# Reading a nanobody interface on a tetratricopeptide repeat protein

The starting design is a 120-residue nanobody that lays its three CDR loops and part of its framework against the helices of a tetratricopeptide repeat protein from Cyanophyceae. Every structure and outcome here is a computed prediction, not an experimental finding.

Target sequence: MSQQLPSITLQTSTAQMALSLLESGNYHQALQVFQQVADRDRTLDDSVNQAVCLLHLDQPEAALEICNQTLELSAAHPQAWLFKGVALYRLGQYDEAYACYAQAAAIADQQTPHPTQRPWARCWQALKTVTKRFSA

Starting binder: EVQLAESGGGLVEPGGSLRLSCAASGRNLRFLVLGWGRQAPGKQRELVATITSSGSTNYVDSVKGRFTISRDNAKNTVYLQMNSLKPEDTAVYYCNALAEIGEYSFEYSWGQGTQVTVSS

This is the structural model for those sequences.
């Protein structure tokens, strides 16, 4: 009798493909794939990742709108706050942007209070990357 | 690099007042947002009030009308005036800062905390 180890099958969803493209810096392609995610399959994270693509493609108004819509559904989404702040910063609304960054950090701290603040660490790294490219 | 030094906690009767202070310091940095959070026994830490360098404030609903945050930008010091204190306000209060520590480099920090106890 052969003994078979459980097979691990990785299924890549449309959203998972878009995230992979985003993480490799293919922002235009990532945006196109995020836009193909069906509404019933779309998560809040998918919407925020679409906003990140828009920020990298110099479309801060569209990114702001998506972040606001996401926060209407969940005010406790730290990356939505972070990238709302980035969009506001790009639009010259600096005081409001700083308030958003602080809100993002506070929520992330509550959700991952131990030393690796992974949601905050990822948000922080993304903020550094985006702000460096678009510095005033 | 960021250093936060809190003071002003203590024991107070219900209806009383306390004023918390926090001196924020660090070399070659800008404090974009200063604030206060609190953690009651058995609960998660919550942000209570924030103030930006231009003076814009935000408060959690449970303290609106009772607490006032202010800052002195020359001293990088943030204050929390707490009036009409209730037993529910009993917590460790933490100073909080979002600082720009270099070009496109930020640090989000909490102080060590100061105990506020409101007892009948």
């Amino acid at each position: 009798m052969s003994q078979q180890l459980p097979s691990i099958t990785l299924q890549t969803s449309t959203a998972q493909m878009a995230l992979s493209l985003l993480e490799s810096g293919n922002y235009h392609q990532a945006l196109q794939v995020f836009q193909q995610v069906a509404d019933r399959d779309r998560t809040l994270d998918d919407s925020v990742n679409q906003a990140v693509c828009l920020l990298h493609l110099d479309q801060p108004e569209a990114a702001l709108e998506i972040c606001n819509q996401t926060l209407e559904l969940s005010a406790a989404h730290p990356q939505a706050w972070l990238f709302k702040g980035v969009a506001l910063y790009r639009l010259g609304q600096y005081d409001e942007a700083y308030a958003c960054y602080a809100q993002a950090a506070a929520i992330a701290d509550q959700q991952t209070p131990h030393p690796t603040q992974r949601p905050w660490a990822r948000c922080w790294q993304a903020l550094k990357t985006v702000t460096k490219r678009f510095s005033a | 690099e960021v250093q936060l030094a809190e003071s002003g906690g203590g024991l107070v009767e219900p209806g009383g007042s306390l004023r918390l202070s926090c001196a924020a310091s660090g070399r070659n940095l800008r404090f974009l947002v200063l604030g206060w959070g609190r953690q009651a026994p058995g609960k998660q830490r919550e942000l209570v009030a924030t103030i930006t360098s231009s003076g814009s404030t935000n408060y959690v609903d449970s303290v609106k009308g009772r607490f006032t945050i202010s800052r002195d930008n020359a001293k990088n010091t943030v204050y929390l005036q707490m009036n009409s204190l209730k037993p529910e306000d009993t917590a460790v209060y933490y100073c909080n800062a979002l600082a720009e520590i270099g070009e496109y480099s930020f640090e989000y920090s909490w102080g060590q905390g100061t105990q506020v106890t409101v007892s009948s």

Numbering runs sequentially along each chain, without an antibody scheme. Mutations are always in the binder, and the residues they contact are the target's.

In the binder's CDR1, Leu32 and Val33 rest against target Tyr98. In CDR2, Thr52 and Ser54 hydrogen-bond to target Asp95. CDR3 spreads Leu98, Tyr104, Phe106 and Tyr108 over a largely nonpolar surface, while framework Arg45 and Trp110 engage target Asp109. Each mutant is made from, and compared with, the best design so far: the incumbent.

## Mutant 1

This mutant has glutamate in place of Tyr104 and isoleucine in place of both Glu107 and Tyr108. Tyr104 touches target Thr131, Glu107 has no steady partner, and Tyr108 covers target Ala105, Ala106 and Trp120. Is a colleague right to expect poorer binding?

Prediction: Yes, binding is expected to weaken. No reliable pose emerges, perhaps because two aromatic contacts disappear from CDR3 together.

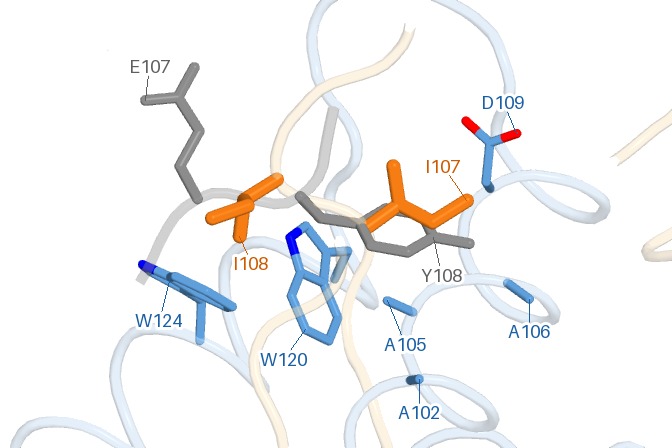
Isoleucines 107 and 108 are overlaid on the earlier pose near target Ala106 and Trp120, with old side chains gray, new ones orange and target residues blue. The close-ups each come from a single predicted structure, whose polar contacts are dashed; the text counts only contacts that most of the models share.

## Mutant 2

Arg30 in CDR1 grazes target Tyr98, while Phe106 lies against target Trp124 and Leu127. Is phenylalanine in place of Arg30, with tyrosine in place of Phe106, a help, a hindrance or neither?

Prediction: A hindrance. The binder's placement becomes uncertain. The added hydroxyl may suit those nonpolar neighbors poorly.

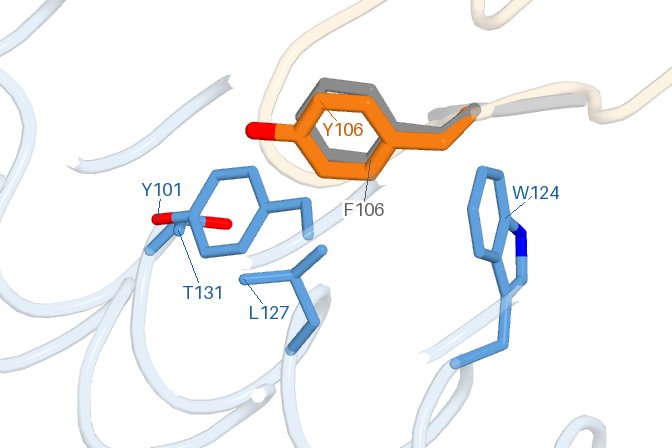
Tyrosine in place of Phe106 is overlaid on the earlier pose beside target Trp124 and Leu127.

## Mutant 3

Ser56 skims target Asp95, and Ser105 skims target Trp124, which Phe106 contacts closely. Would alanine in place of Ser56, leucine in place of Ser105 and tyrosine in place of Phe106 compromise the hold?

Prediction: Yes, the modelled hold loosens, leaving no dependable pose. Tyrosine 106 is shared with the previous mutant, making it a suspect, though neither isolates it.

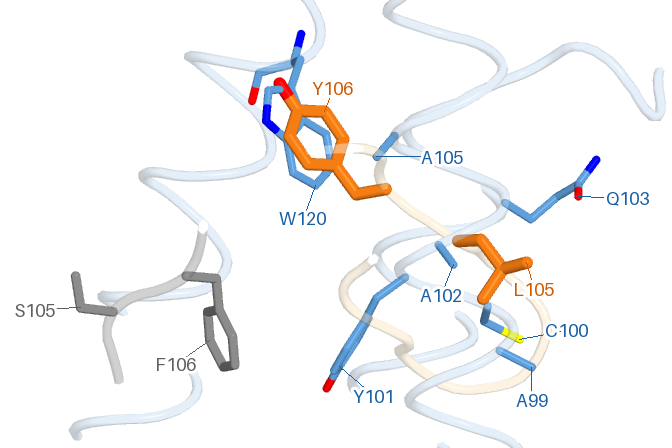
Leucine 105 and tyrosine 106 are overlaid on the earlier pose near target Tyr101 and Ala102.

## Mutant 4

Consider tyrosine in place of Phe31, phenylalanine in place of Leu98, and serine in place of both Ala99 and Tyr108. Leu98 meets target Tyr101, Ala102 and Trp124, Tyr108 covers target Ala105 and Ala106, and the others lack steady contacts. Worth it?

Prediction: Probably not; binding is predicted to fall. The pose is unresolved, but crowding at position 98 and lost packing at 108 are plausible causes.

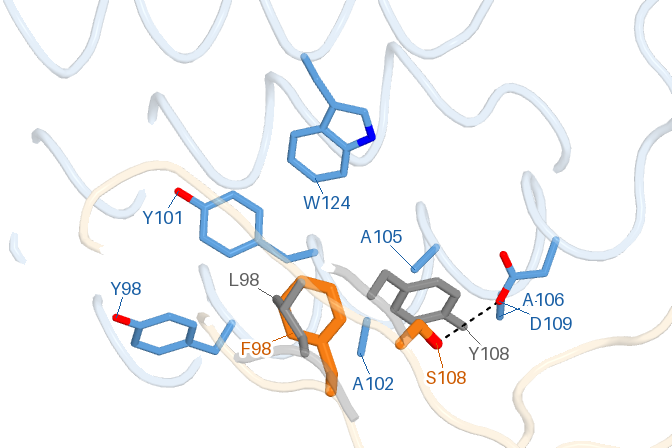
Phenylalanine 98 and serine 108 appear with target Tyr101, Ala102 and Ala106.

## Mutant 5

Ser53 in CDR2 has no steady partner, and Ser105 in CDR3 only brushes target Trp124. With arginine in place of Ser53 and histidine in place of Ser105, is binding poorer, as a colleague thinks?

Prediction: No, computed binding is far stronger, and this becomes the incumbent. His105 lies against target Lys128 and hydrogen-bonds to it, while Arg53 grazes target Asp95. Binder Ser54 gains a backbone hydrogen bond to that aspartate, and Gln44 and Tyr108 add packing. Histidine's longer reach and arginine's charge may both contribute.

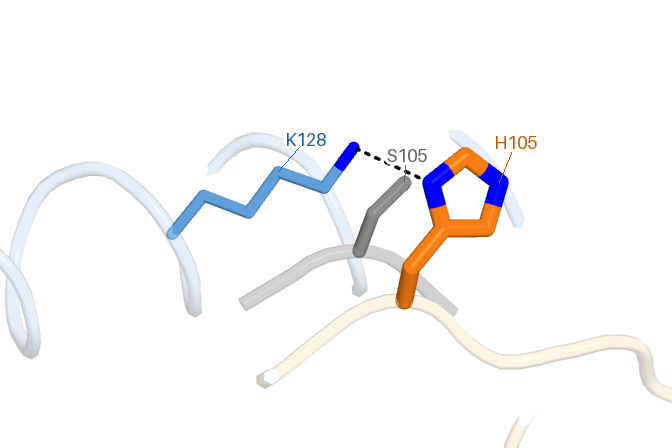
Histidine in place of Ser105 appears with target Lys128.

## Mutant 6

In this incumbent, Glu107 forms a salt bridge with target Arg118 and touches target Trp120; Arg30 still grazes target Tyr98. What is the verdict on leucine in place of Arg30 and tyrosine in place of Glu107: help, hindrance or neither?

Prediction: A hindrance. Neither newcomer finds a steady contact, and binder Tyr108 leaves target Ala102. Losing the charge pair is a likely cost.

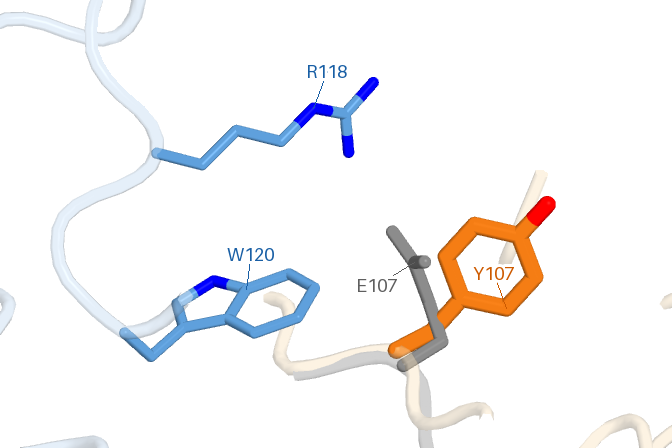
Tyrosine in place of Glu107 appears with target Arg118 and Trp120.

## Mutant 7

Leu32 rests on target Tyr98, and Thr52 on target Asp95. Would tyrosine in place of Leu32 and lysine in place of Thr52 loosen the grip?

Prediction: Yes, a large loss is expected, with no trustworthy pose. Although lysine could pair with aspartate, either replacement may be too large here.

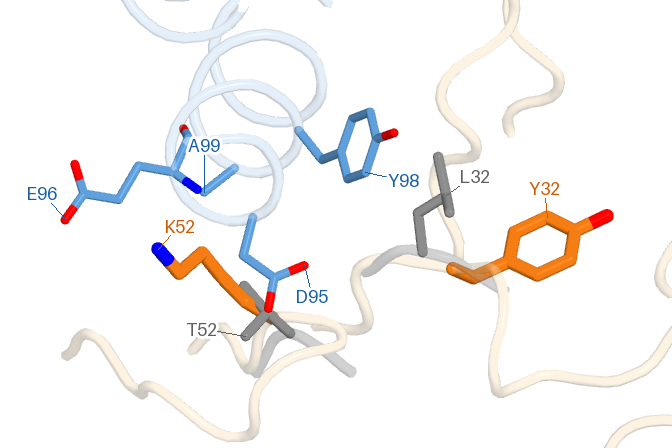
Tyrosine 32 and lysine 52 are overlaid on the earlier pose near target Asp95 and Tyr98.

## Mutant 8

Take methionine in place of both Val33 and Tyr108, plus asparagine in place of Arg53. Val33 contacts target Tyr98 and Ala102, Arg53 skims target Asp95, and Tyr108 both packs and hydrogen-bonds at target Ala106. Worth trying?

Prediction: Probably not; modelled binding drops steeply. No convincing pose remains. Flexible methionine may be a poor substitute for compact valine or for tyrosine's ring and hydroxyl.

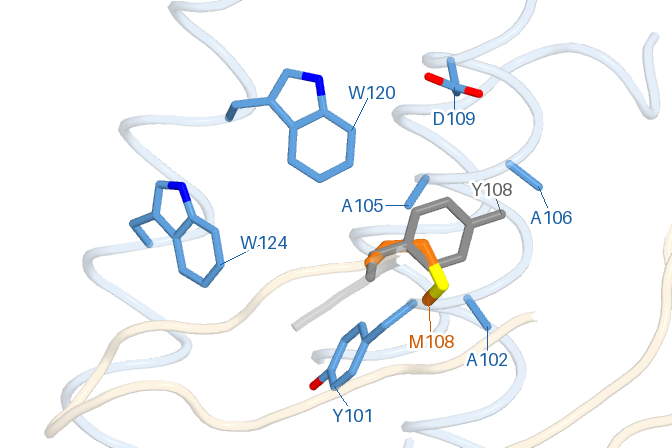
Methionine in place of Tyr108 appears with target Ala105, Ala106 and Trp120.

## Mutant 9

This mutant has tryptophan in place of Val33, methionine in place of Tyr104 and leucine in place of Tyr108. Val33 and Tyr108 both touch target Ala102, while Tyr104 meets target Tyr89 and Thr131. A colleague expects weaker binding; do you agree?

Prediction: Yes, predicted binding is much weaker, and the pose is unsettled. Tryptophan may crowd the helix just as CDR3 loses two rings.

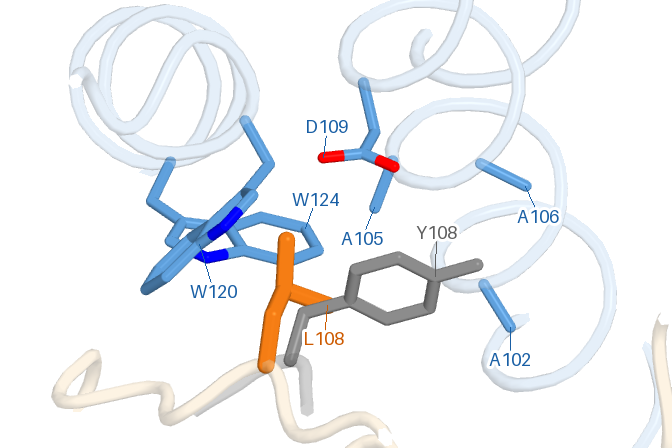
Leucine in place of Tyr108 is overlaid on the earlier pose near target Ala106 and Trp120.

## Mutant 10

Leu32 contacts target Tyr98, Ser54 bonds to target Asp95, and Ile101 in CDR3 has no steady partner. Do proline in place of Leu32, glycine in place of Ser54 and tyrosine in place of Ile101 help, hinder or do neither?

Prediction: They help, and all three pass into the new incumbent. Pro32 keeps the packing, Gly54 keeps the backbone hydrogen bond, and the new tyrosine finds no lasting contact. Binder Ser56 now bonds to target Asp95 and Thr52 meets target Ala99, although Gln44 and Tyr108 lose some contacts. Proline and glycine may reshape the loops to seat CDR2 better.

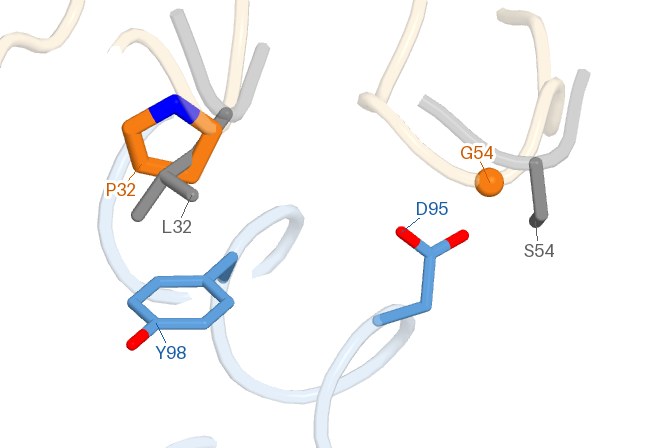
Proline 32 and glycine 54 appear with target Tyr98 and Asp95.

## Mutant 11

Leu98 sits among target Tyr101, Ala102 and Trp124, and Glu100 hydrogen-bonds to target Tyr98. Would methionine in place of Leu98 and glutamine in place of Glu100 compromise the hold?

Prediction: Yes, the computed hold weakens and the binder adopts a different pose. Met98 meets target Ala105, while Gln100 merely brushes target Tyr101. Leucine's branched shape, glutamate's charge or both may help position CDR3.

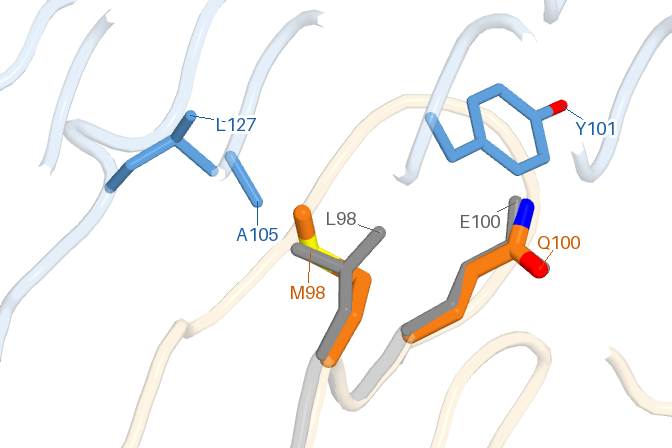
Methionine 98 and glutamine 100 appear near target Tyr101 and Ala105, with the old binder overlaid on the new pose.

## Mutant 12

Arg30 now lacks a steady partner, Glu100 bonds to target Tyr98, and His105 only grazes target Lys128. How would you judge isoleucine in place of Arg30, leucine in place of Glu100 and glutamine in place of His105: help, hindrance or neither?

Prediction: A hindrance. Leu100 still touches target Tyr98 but cannot hydrogen-bond through its side chain, a plausible cost. Ile30 and Gln105 make no steady contacts, and binder Ser56 loses its bond to target Asp95.

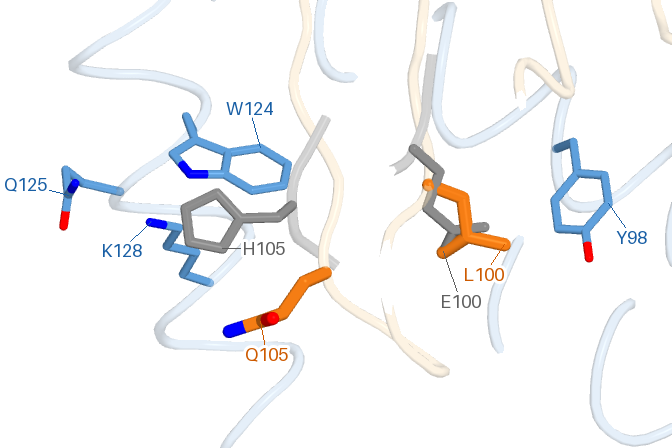
Leucine 100 and glutamine 105 appear with target Tyr98 and Lys128.

## Mutant 13

Here we have serine in place of both Gly54 and Tyr108, isoleucine in place of Glu100 and aspartate in place of His105. The old residues' contacts include target Asp95, Ala106, Tyr98 and, faintly, Lys128, respectively. Is a colleague's forecast of poorer binding sound?

Prediction: Yes, modelled binding declines and the pose shifts. Ser54 bonds to target Asp95, Ile100 meets target Tyr98 and Asp105 meets target Trp124, but Ser108 scarcely reaches target Ala105. Binder Phe106 loses two aromatic partners, which new packing by Leu47 and Glu103 apparently cannot offset.

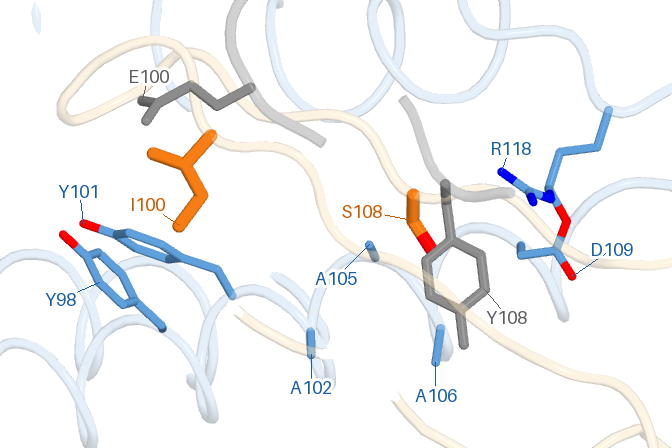
Isoleucine 100 and serine 108 appear with target Tyr98 and Ala105.

## Mutant 14

Neither Arg30 nor CDR2's Asn58 steadily touches the target. Is isoleucine in place of Arg30, with lysine in place of Asn58, a help, a hindrance or neither?

Prediction: Neither, really, so the incumbent stays. Ile30 remains unengaged and Lys58 skims target Gln103. Binder Ser56 loses its bond to target Asp95, suggesting that this bond matters little.

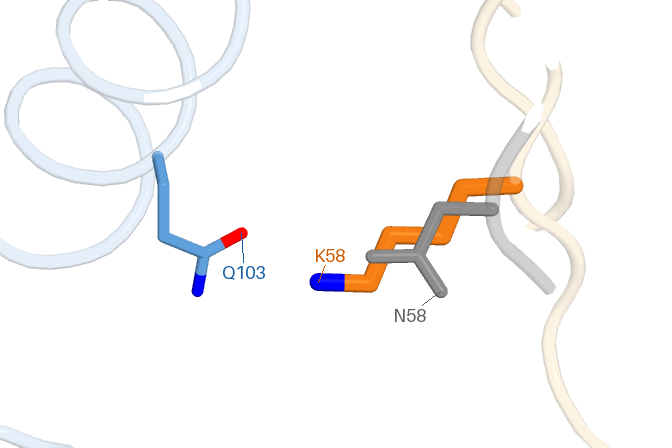
Lysine in place of Asn58 appears with target Gln103.

## Mutant 15

Take tyrosine in place of Gly54, isoleucine in place of Leu98, threonine in place of Tyr104 and methionine in place of Tyr108. Their present partners include target Asp95, Tyr101, Tyr89 and Ala106, respectively. Would the hold suffer?

Prediction: Yes, it is expected to weaken greatly, with no credible pose. Disturbing three CDR3 packing residues probably contributes, though no single mutation can be blamed.

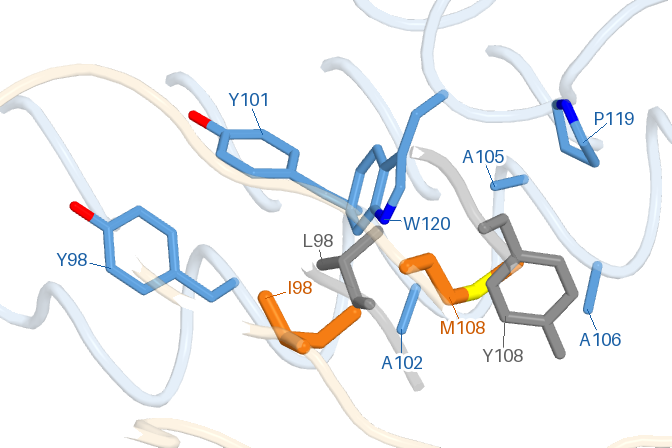
Isoleucine 98 and methionine 108 appear with target Tyr101 and Ala106.

## Mutant 16

Consider serine in place of both Arg53 and Gly102, lysine in place of Asn58 and glutamine in place of His105. Arg53 brushes target Asp95, His105 brushes target Lys128, and the others lack steady partners. Worth it?

Prediction: Probably, yes. A gain in binding is predicted, and all four mutations are kept. Ser53 and Gln105 retain those faint contacts, Lys58 grazes target Gln103, and Ser102 stays unengaged, which does not explain the gain. The effect may be indirect: binder Arg30 now hydrogen-bonds to target Tyr98, and Tyr104 reaches target Tyr101.

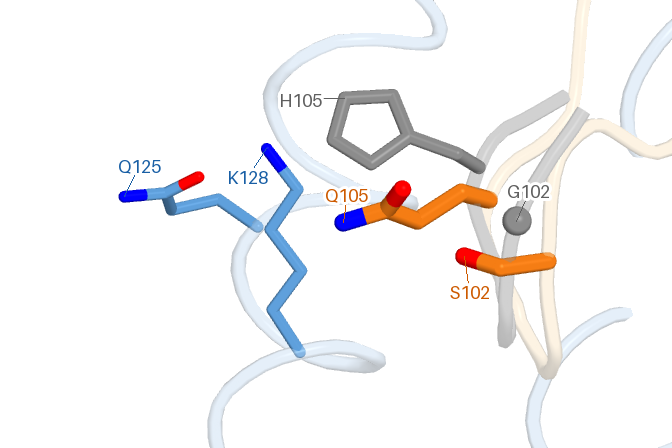
Serine 102 and glutamine 105 appear with target Gln125 and Lys128.

## What this target wants

Mutant 16 is the best design overall, with a confidently modelled interface and far better predicted binding than the start. It carries Pro32, Gly54, Lys58, Tyr101, Ser102 and Gln105, while position 53 is serine again.

Final binder: EVQLAESGGGLVEPGGSLRLSCAASGRNLRFPVLGWGRQAPGKQRELVATITSGGSTKYVDSVKGRFTISRDNAKNTVYLQMNSLKPEDTAVYYCNALAEYSEYQFEYSWGQGTQVTVSS

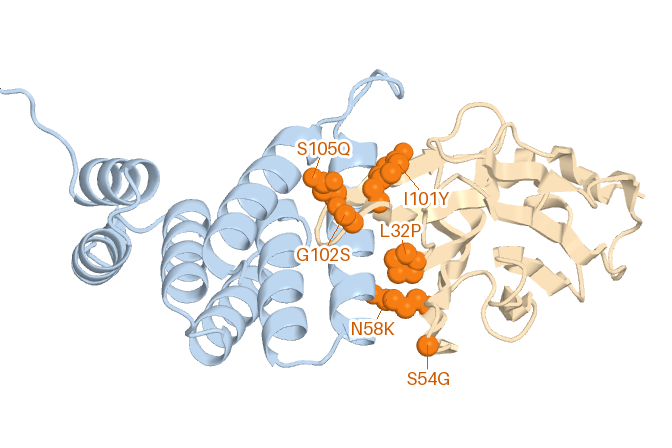
The final complex shows the target in pale blue and the binder in pale orange, with side chains that differ from the start as orange spheres.

The predictions favor an aromatic CDR3 on the binder: Tyr104 against target Tyr89 and Thr131, Phe106 against target Trp124 and Leu127, and Tyr108 across target Ala105, Ala106 and Trp120. Branched, nonpolar Val33 and Leu98 cover target Ala102, and compact Pro32 suits target Tyr98.

Around that core, they favor polar partners: binder Arg30 and Glu100 for target Tyr98, small Thr52 and the Gly54 backbone for target Asp95, and framework Arg45 and Trp110 for target Asp109.

They disfavor removing the binder's rings at 104 and 108, adding a hydroxyl at 106, enlarging 33 or 52, and replacing Leu98, Glu100 or Glu107. Because every mutant combines mutations, these cautions are inferences, with the one about Tyr108 recurring most often.